# Changing an antibody Fv against a cupin domain-containing protein

## The starting interface

The target is a cupin domain-containing protein, a member of a family built around a β-barrel. The binder is an antibody Fv, a paired VH and VL. Structures and effects alike are computed: each verdict is a model's estimate from a predicted complex, and no experiment has confirmed any of them.

Target sequence: MKKINEQDLIKKLKAEGFKDVGVYPILPQDFGEHTHEEHTIHIILTGKLIVTDKKGTQKLNPGDRVEFPAGTTHRARGGAKKGSMIIGVKK

Starting design: VH: QVQLVESGGGVVKPGGSLRVSCVVSGFTFRDYVNHWVRQAPGKGLEWVSSILDDGERINYAESVKGRFTISRDNAKNSLYLQMNSLRAEDTAVYYCAREGPIFMPLPRGSPWGQGTLVTVSS VL: QAVVTQPPSVSGAPGQRVIISCTGSGSDDEIGNSVHWYQQLPGTAPKLLIYGLYNRASGVPDRFSGSKSGTSASLAITGLQAEDEADYYCQSFELITPLVFGGGTKLTVL

Backbone model:
């Protein structure tokens, strides 16, 4: 993965139309199942995020990107160590 | 318009009990993590308790464990804090606050309520 | 136990820039992962200013901004005005628990 400055990535996501783009922790725990009305993007900065939806389970590492369309149900958990990710939303 | 309104504060003697409530309107309550945060007179903000959207994952500050119980009623858009065995140091304004759905930014910021005063005094 | 530290007070003249820091401590404090900032005017409830390190809440002027460097987050206020005189709190953002508040910073406008 090329060097990616956190601020540059935030700018890029805002240029792609995502709003409320911020940095959030990935705690080493199970966050459970949720559904939300907004289209979201998650980009892993450090650690791991494990996501399960009706299509299966994805393990996301630093640099990986996942988008959840509005109304999508998914389950998420962190890896063994605390990490961080960028989250943004679209309508 | 989103509103959070706390109520149920009052004066109570040490060892007494009180229940404070927060009614939320203008959005879908069940999707949000909710918190109680308090502020003693002239002091800073202190987190008290949180309850997740599932109503089952609950956490308390060490200073209130075993004495306070948080709960939610999604049908009534309400958050509750049952406070038992009250002490003078529990005297504070109690605010309800929310956090966005898990794995979501706050939708354009989240308001706090105006608070309800609990005074524990002999 | 996690702690975030703020200076107890800062001051500035009208039109100047002030910075309020929020620094993590303890065994595992990546404070820069996520921070909210609150303004509390005397006698009022706290008002969210900045969430997720960088985002201004609705109605917050552009002269308020958030940033991070290393293990610290910062709130910058430019073009300082008399109505900015207030207490400012940082809060470590956590999805589940616990919320950790700084001790607050009293801003005085000279």

Residue numbers run sequentially along each chain, not by an antibody scheme. In the starting design, CDR-H3 supplies most of the nonpolar contact. VH I102 and F103 lie against target F31 and H34, with F103 also reaching H42, L49, A76 and M85. VH M104 and P105 cover a neighbouring patch that includes target V89. VH R57 hydrogen-bonds to the backbone of target D30 and F31. The light chain holds the other side: VL S34, L53 and N55 sit along target D20 to P25, while VL Y54 and K68 engage target E6. VL L95 and I96 touch target F31.

## CDR-H2 and CDR-H3 beside F31 and H34

The first candidate combines VH D53→Q, VH M104→T and VL N33→L. It is a better predicted binder than the starting design, so all three changes are carried forward. D53 has no steady contact, whereas Q53 hydrogen-bonds to the backbone of target F31. M104 touches target H36, E38, T40 and V89; the shorter T104 keeps only H36. N33 has marginal contacts and L33 has none that are steady, although neighbouring VL G52 now pairs backbone to backbone with target V23. The new polar contacts may outweigh the lost methionine surface, but the three changes are not separated.

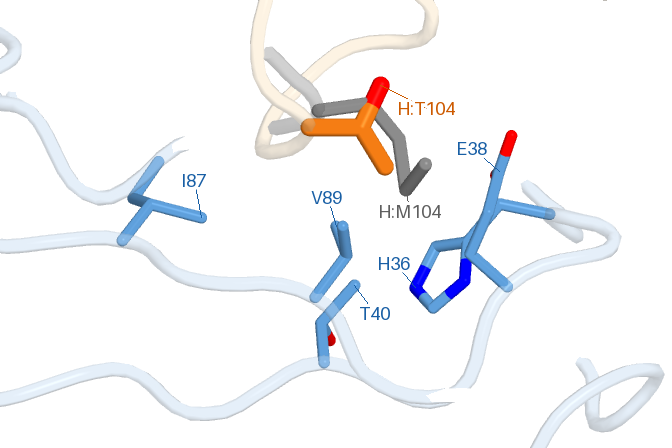
Close-up of VH M104→T, with the old side chain in gray, the new one in orange and target residues H36, E38, T40, I87 and V89 in blue. Each close-up shows one of several predicted models, with close polar atoms joined by dashes; the description keeps to bonds found in a majority of the models.

The next candidate carries VH R57→Q, VH I102→F, VL N55→S and VL P98→K. It is predicted to boost binding by a large margin, and all four changes join the best design so far. I102 rests on target F31 alone; F102 reaches F31, H34, H42, L49, A76 and M85. R57 lies near target R75, a like charge, while neutral Q57 hydrogen-bonds to target Q29 and the backbone of D30. S55 stays against target D20 and hydrogen-bonds to the backbone of D20 and V21. Position 98 has no steady contact before or after. The larger aromatic ring at 102 probably suits this largely nonpolar pocket, though the gain belongs to the group.

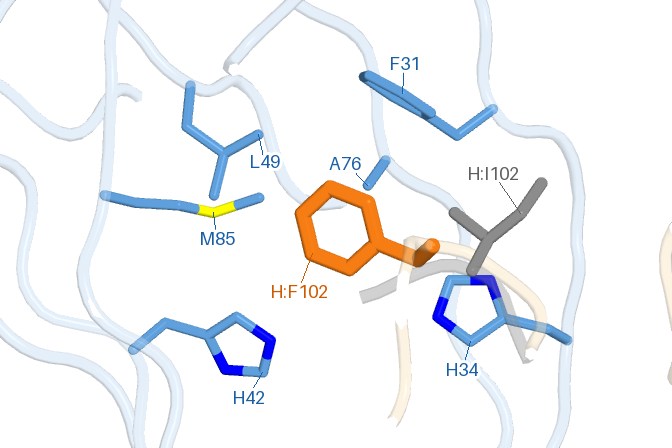
Close-up of VH I102→F with target residues F31, H34, H42, L49, A76 and M85.

## CDR-L1 and CDR-L2 along D20 to P25

Three light-chain changes come next: VL S34→R, Y51→W and L95→M. The candidate is expected to reduce affinity greatly, and none is kept. S34 hydrogen-bonds to the backbone of target V23 and touches Y24; R34 instead lies on V23 and P25 and bonds to S84. Y51 bonds to target D20, a link W51 lacks despite touching D20, V21, G22 and Y24. M95 keeps the leucine's contact with target Q29. Added bulk at 34 and 51 appears to cost well-placed polar contacts, and VH F102 also loses H34 and H42.

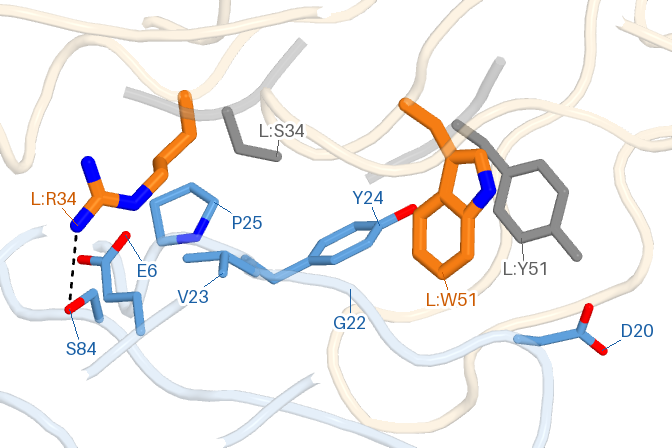
Close-up of VL S34→R and Y51→W with target residues E6, D20, G22, V23, Y24, P25 and S84.

Another candidate pairs VH T28→D with VL G52→E and VL Y54→K. It is a far poorer predicted binder, and the best design so far stands. Beforehand, T28 sits loosely near target E37, G52 shares its backbone pairing with V23, and Y54 bonds to E6 and Q7 while covering I10 and V23. Afterwards the model cannot place the changed residues reliably, so there are no new contacts to interpret. An acidic D28 near acidic E37 would plausibly be repelled, but that is only one possible contribution.

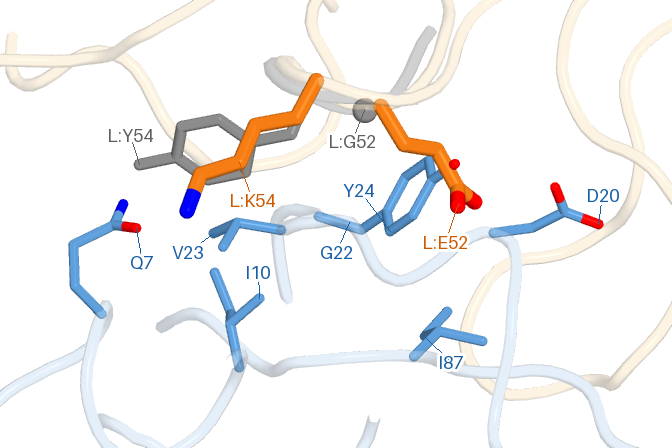
Close-up of VL Y54→K and G52→E, the variant laid onto the earlier design's pose, with target residues Q7, I10, D20, G22, V23, Y24 and I87.

The following candidate holds VH Q57→R, VL D29→Q and VL S55→Y. It is predicted to diminish binding severely and is set aside. R57 keeps the hydrogen bond to the backbone of target D30 but loses the one to Q29. Position 29 makes no steady contact either way. Y55 gives up serine's contacts with D20 and its hydrogen bonds to the D20 and V21 backbone, lying on V21 and G22 instead. A large ring is probably a poor substitute for a small polar side chain here.

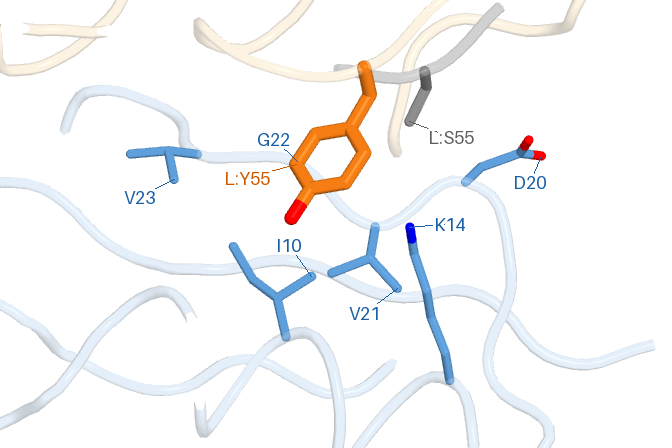
Close-up of VL S55→Y with target residues I10, K14, D20, V21, G22 and V23.

VH F102→S, VL G52→I and VL Y54→F are tried together next. The result is a poorer predicted binder, so these changes are dropped. Where F102 spans six target residues, S102 touches only F31. I52 gains Y24 and P25 but no longer pairs with the V23 backbone, and F54 has no steady contact in place of tyrosine's bonds to E6 and Q7. Serine is likely too small and polar to fill the space left by phenylalanine, though the light-chain losses may matter as much.

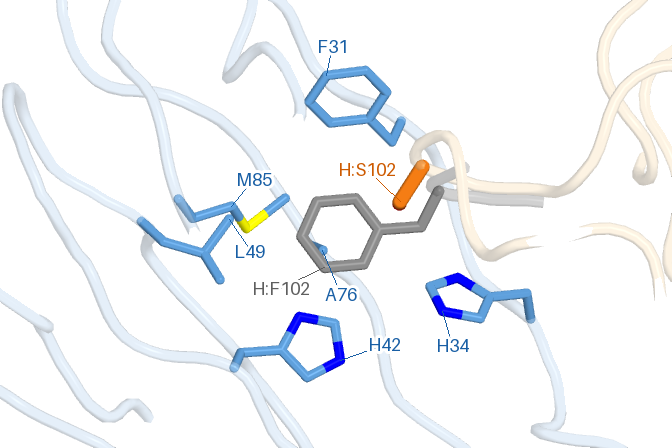
Close-up of VH F102→S with target residues F31, H34, H42, L49, A76 and M85.

A further light-chain candidate has VL S34→N, G52→L and L53→Y. Expected affinity falls sharply, and the best design so far is unchanged. N34 retains the hydrogen bond to the V23 backbone but exchanges Y24 for P25. L52 touches Y24 without the backbone pairing, and Y53 loses leucine's hold on V23. Nearby, VL Y54 also loses its bond to E6. Larger side chains at 52 and 53 may disturb this close-fitting edge; their separate effects are unknown.

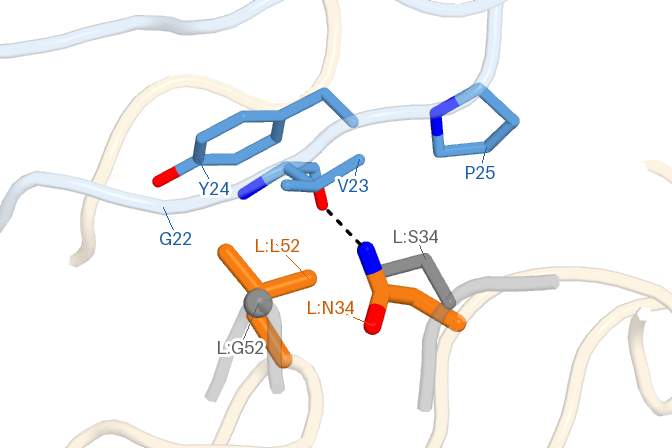
Close-up of VL S34→N and G52→L with target residues G22, V23, Y24 and P25.

## CDR-L1 and CDR-L3 near T46 and Q29

The next candidate brings VH L52→F, VL I31→V and VL I96→F. Predicted binding is essentially level, and the changes are not adopted. F52 stays on target F31, as leucine does. V31 leaves T46 for G83 and gains a backbone hydrogen bond to K82. F96 keeps its backbone bond to Q29 but loses F31. VH Q57 loses its bonds to Q29 and D30, while VH F102 gains I87, so gains and losses may roughly cancel.

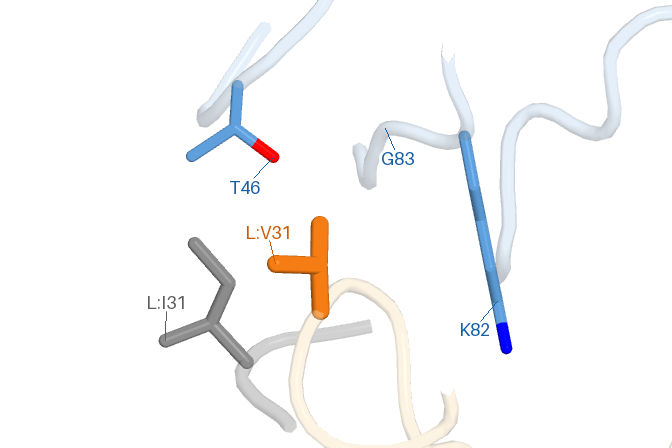
Close-up of VL I31→V with target residues T46, K82 and G83.

VH L106→N, VL I31→S and VL F93→W form another candidate. It is expected to enhance affinity, and all three changes are carried forward. Position 106 has no steady contact before or after. I31 leans on T46; S31 makes backbone hydrogen bonds to T46 and S84. W93 stays on P25, as phenylalanine does. The smaller serine may let the loop's backbone come closer, but no variant isolates this change.

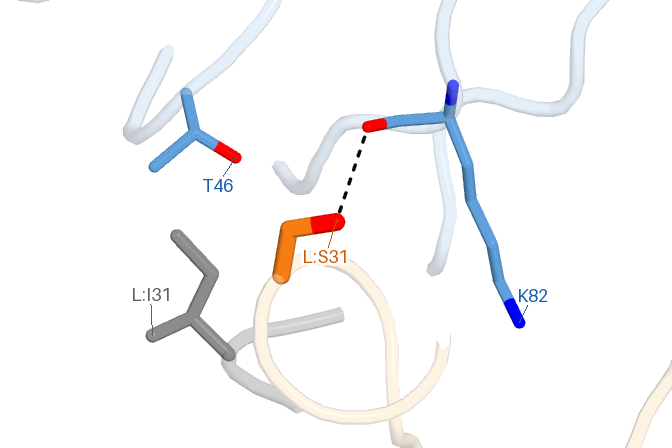
Close-up of VL I31→S with target residues T46 and K82.

## CDR-H3 and its light-chain neighbours

Next come VH F103→L, VL G32→L and VL S34→Y. Together they make a poorer predicted binder and are rejected. L103 keeps P25 and L27 but loses Y24 and F31. L32 gains a backbone hydrogen bond to K82. Y34 spreads over V23, Y24, P25 and S84 and bonds to S84, yet forfeits serine's bond to the V23 backbone. The smaller, nonaromatic leucine probably covers less of the target than phenylalanine.

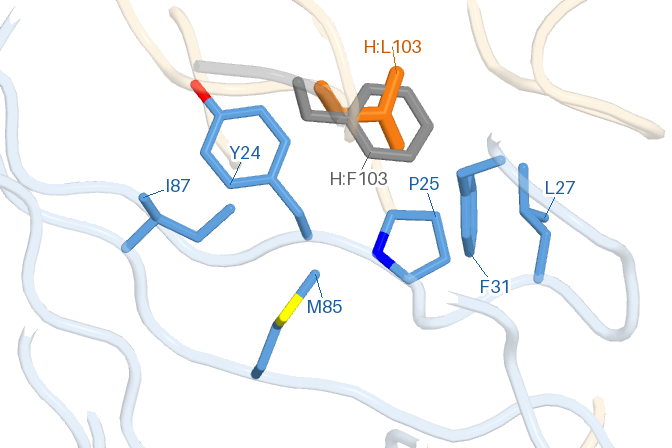
Close-up of VH F103→L with target residues Y24, P25, L27, F31, M85 and I87.

One candidate contains VH F102→Y, VL S31→N, VL G52→N and VL S55→T. It is predicted to diminish binding by a large amount, so the best design so far remains. Y102 touches only F31 and M85. N31 lies on T46 without the two backbone bonds, N52 loses its pairing with V23, and T55 has only marginal contact with V21 and G22. Tyrosine's added hydroxyl is probably unwelcome in the nonpolar pocket, but three light-chain contacts weaken alongside it.

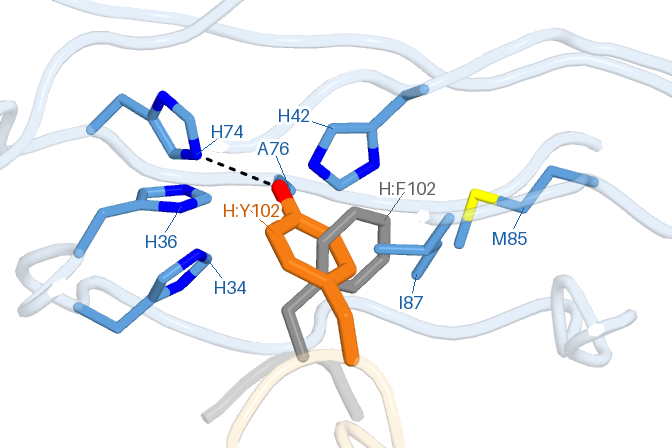
Close-up of VH F102→Y with target residues H34, H36, H42, H74, A76, M85 and I87.

Three heavy-chain changes follow: VH F27→H, T28→H and P101→Y. The candidate is predicted to bind about equally well, and the changes are not kept. Position 27 remains free of steady contact. H28 touches E37, replacing threonine's hydrogen bond. P101 rests on H34; Y101 moves to Y24 and P25 and bonds to the P25 backbone. VH F103 leaves Y24 for H34, so the new tyrosine may simply take over its place.

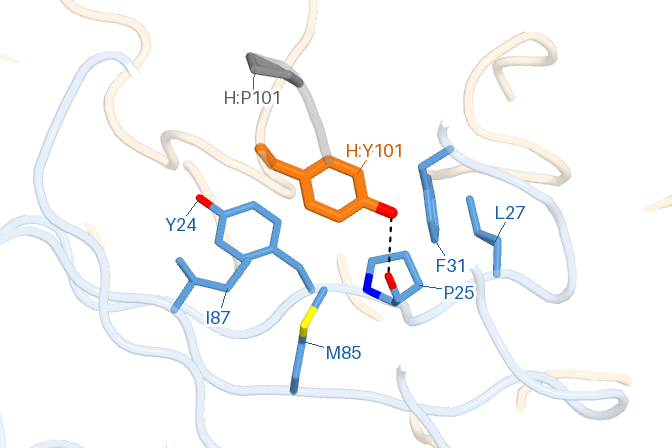
Close-up of VH P101→Y, the old binder laid onto the new pose, with target residues Y24, P25, L27, F31, M85 and I87.

VH F102→P, VL S34→G and VL I96→L come together in the next candidate. It is a much poorer predicted binder and is discarded. P102 retains F31 and H34, adding a backbone hydrogen bond to H34, but abandons H42, L49, A76 and M85. G34 has no side chain to bond to the V23 backbone. L96 keeps its backbone bond to Q29 and its contact with F31. Lost nonpolar coverage at 102 is a likely contributor.

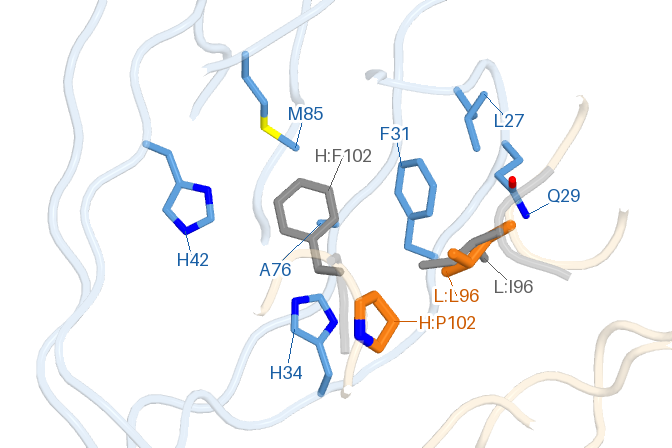
Close-up of VH F102→P and VL I96→L with target residues L27, Q29, F31, H34, H42, A76 and M85.

The next candidate has VH P101→Y, VH F103→V and VL E94→M. Its predicted binding is practically unchanged, and the earlier residues stay. Y101 again covers Y24 and P25 and bonds to the P25 backbone. V103 exchanges phenylalanine's contacts for H34 and a backbone hydrogen bond to H36. Position 94 stays marginal beside L27. The tyrosine's ring may compensate for the one removed at 103.

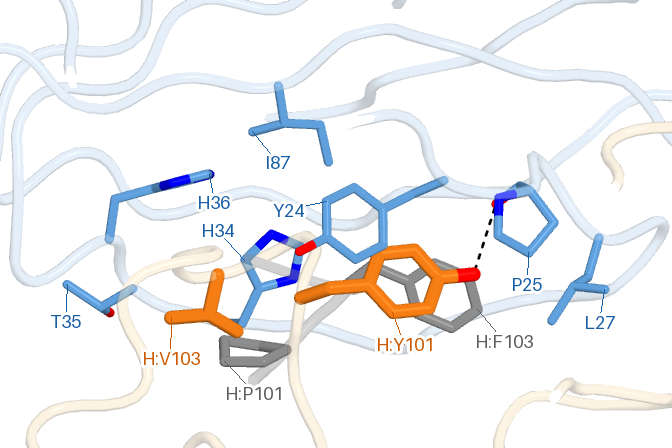
Close-up of VH F103→V and P101→Y, the old binder laid onto the new pose, with target residues Y24, P25, L27, H34, T35, H36 and I87.

## CDR-H1, CDR-H2 and CDR-L2

VH Y32→S, VH P101→L and VL S55→K make up another candidate. Affinity is expected to drop greatly, and nothing is carried forward. Y32 hydrogen-bonds to E37; the much shorter S32 has no steady contact. L101 stays on H34. K55 forms a salt bridge with D20 but loses serine's bond to the V21 backbone. The attractive charge pair evidently does not offset the combined losses.

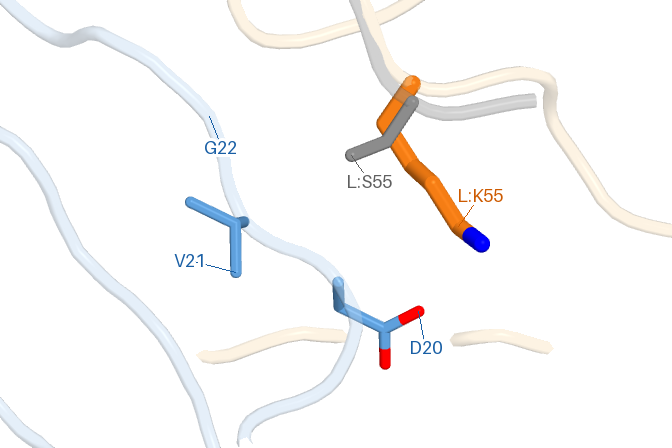
Close-up of VL S55→K with target residues D20, V21 and G22.

A heavy-chain candidate then joins VH Q53→H, E56→S and P101→S. It is a poorer predicted binder, and the best design so far holds. Q53 bonds to the backbone of F31 and E33, H53 only to that of E33. Position 56 has no steady contact in either form. S101 moves from H34 to Y24, and F102 shifts away from H34, H42 and L49. The weaker pocket contact may explain part of the decline.

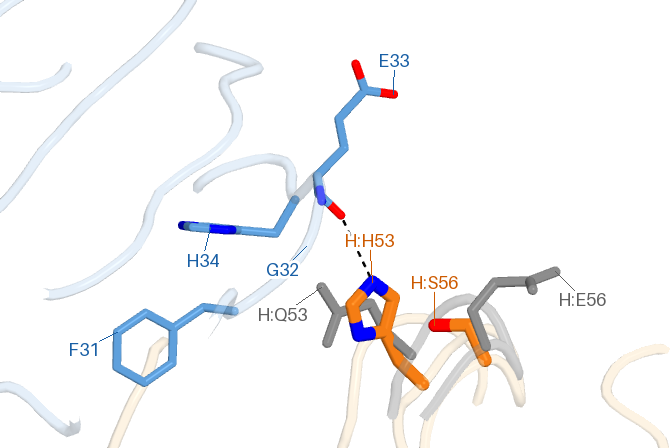
Close-up of VH Q53→H and E56→S with target residues F31, G32, E33 and H34.

Four light-chain changes are grouped next: VL S31→G, Y51→L, G52→E and Y54→M. The candidate is predicted to lose a great deal of binding, and all four are refused. G31 lacks the steady backbone bonds to T46 and S84. L51 loses D20, and E52 touches V23, Y24 and P25 without the backbone pairing. M54 keeps Q7, I10 and V23 but not the hydrogen bonds to E6 and Q7. Nonpolar leucine and methionine cannot replace the tyrosine hydroxyls, a plausible part of the loss.

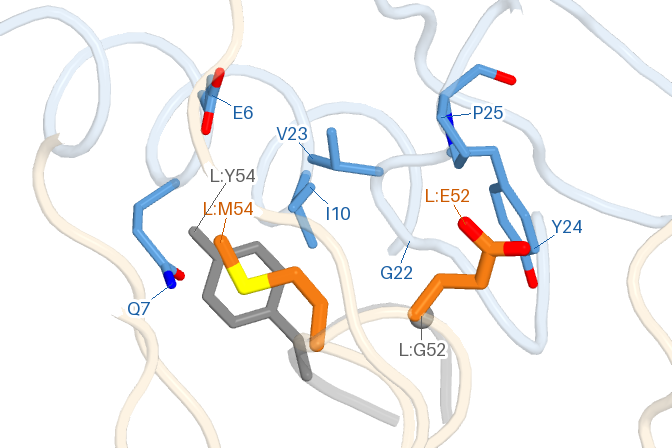
Close-up of VL Y54→M and G52→E with target residues E6, Q7, I10, G22, V23, Y24 and P25.

VH L52→F, VH P101→D and VL S34→G are also combined. This is a far poorer predicted binder, and the changes are left out. F52 has firmer contact with F31 and G32 than leucine. D101 has only a slight hold on H34, and G34 again lacks the bond to the V23 backbone. VH F102 also loses H42 and L49. Losing serine's polar side chain probably hurts, but its share cannot be separated from that of D101.

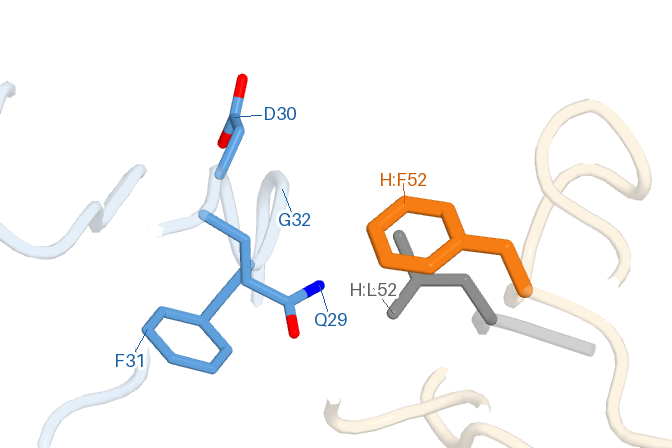
Close-up of VH L52→F with target residues Q29, D30, F31 and G32.

## The final design

The overall best is the design completed by VH L106→N, VL I31→S and VL F93→W, on top of the two earlier sets of carried changes. It is a far better predicted binder than the starting design.

Final design: VH: QVQLVESGGGVVKPGGSLRVSCVVSGFTFRDYVNHWVRQAPGKGLEWVSSILQDGEQINYAESVKGRFTISRDNAKNSLYLQMNSLRAEDTAVYYCAREGPFFTPNPRGSPWGQGTLVTVSS VL: QAVVTQPPSVSGAPGQRVIISCTGSGSDDESGLSVHWYQQLPGTAPKLLIYGLYSRASGVPDRFSGSKSGTSASLAITGLQAEDEADYYCQSWELITKLVFGGGTKLTVL

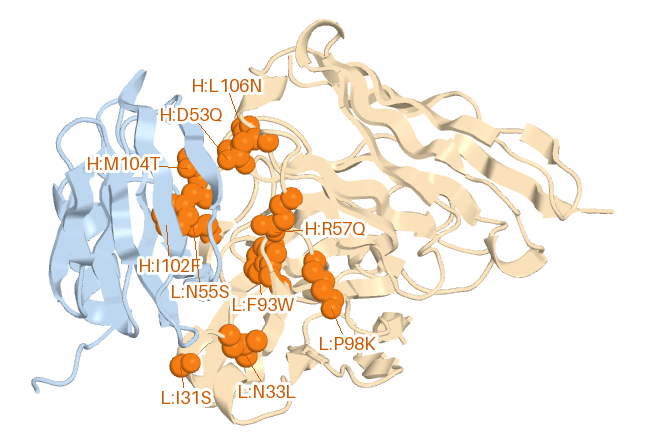
The whole final complex, with the target in pale blue, the binder in pale orange and the side chains that differ from the start as orange spheres.

## What this target wants from a binder

The predictions favor a large, purely nonpolar aromatic at VH 102, facing target F31, H34, H42, L49, A76 and M85. Phenylalanine arrives with a large gain, and serine, tyrosine and proline all appear in poorer candidates. VH 103 and 101 work as a neighbouring pair. Leucine at 103 accompanies a loss, while valine at 103 with tyrosine at 101 breaks even. Leucine, serine and aspartate at 101 appear only in losing groups.

Beside target Q29 to E33, neutral hydrogen-bonding side chains look best: glutamine at VH 53 and 57. Arginine at 57 is less favored, perhaps because target R75 is near. Around target E37, VH Y32 offers a useful hydrogen bond, and an added acid is a risk.

The light chain needs compact, precise contacts along target D20 to P25. Serine at VL 34 and 55, glycine at 52 and tyrosine at 51 outlast every replacement tried. At VL 54, tyrosine combines hydrogen bonds to target E6 and Q7 with nonpolar contact; lysine, phenylalanine and methionine all accompany losses. Serine at VL 31 is favored for the backbone bonds seen there.

What to avoid is bulk at VL 52 and 55, polarity or lost size at VH 102, and new contacts bought by giving up established hydrogen bonds. Because every candidate combines several changes, these are leanings rather than isolated effects.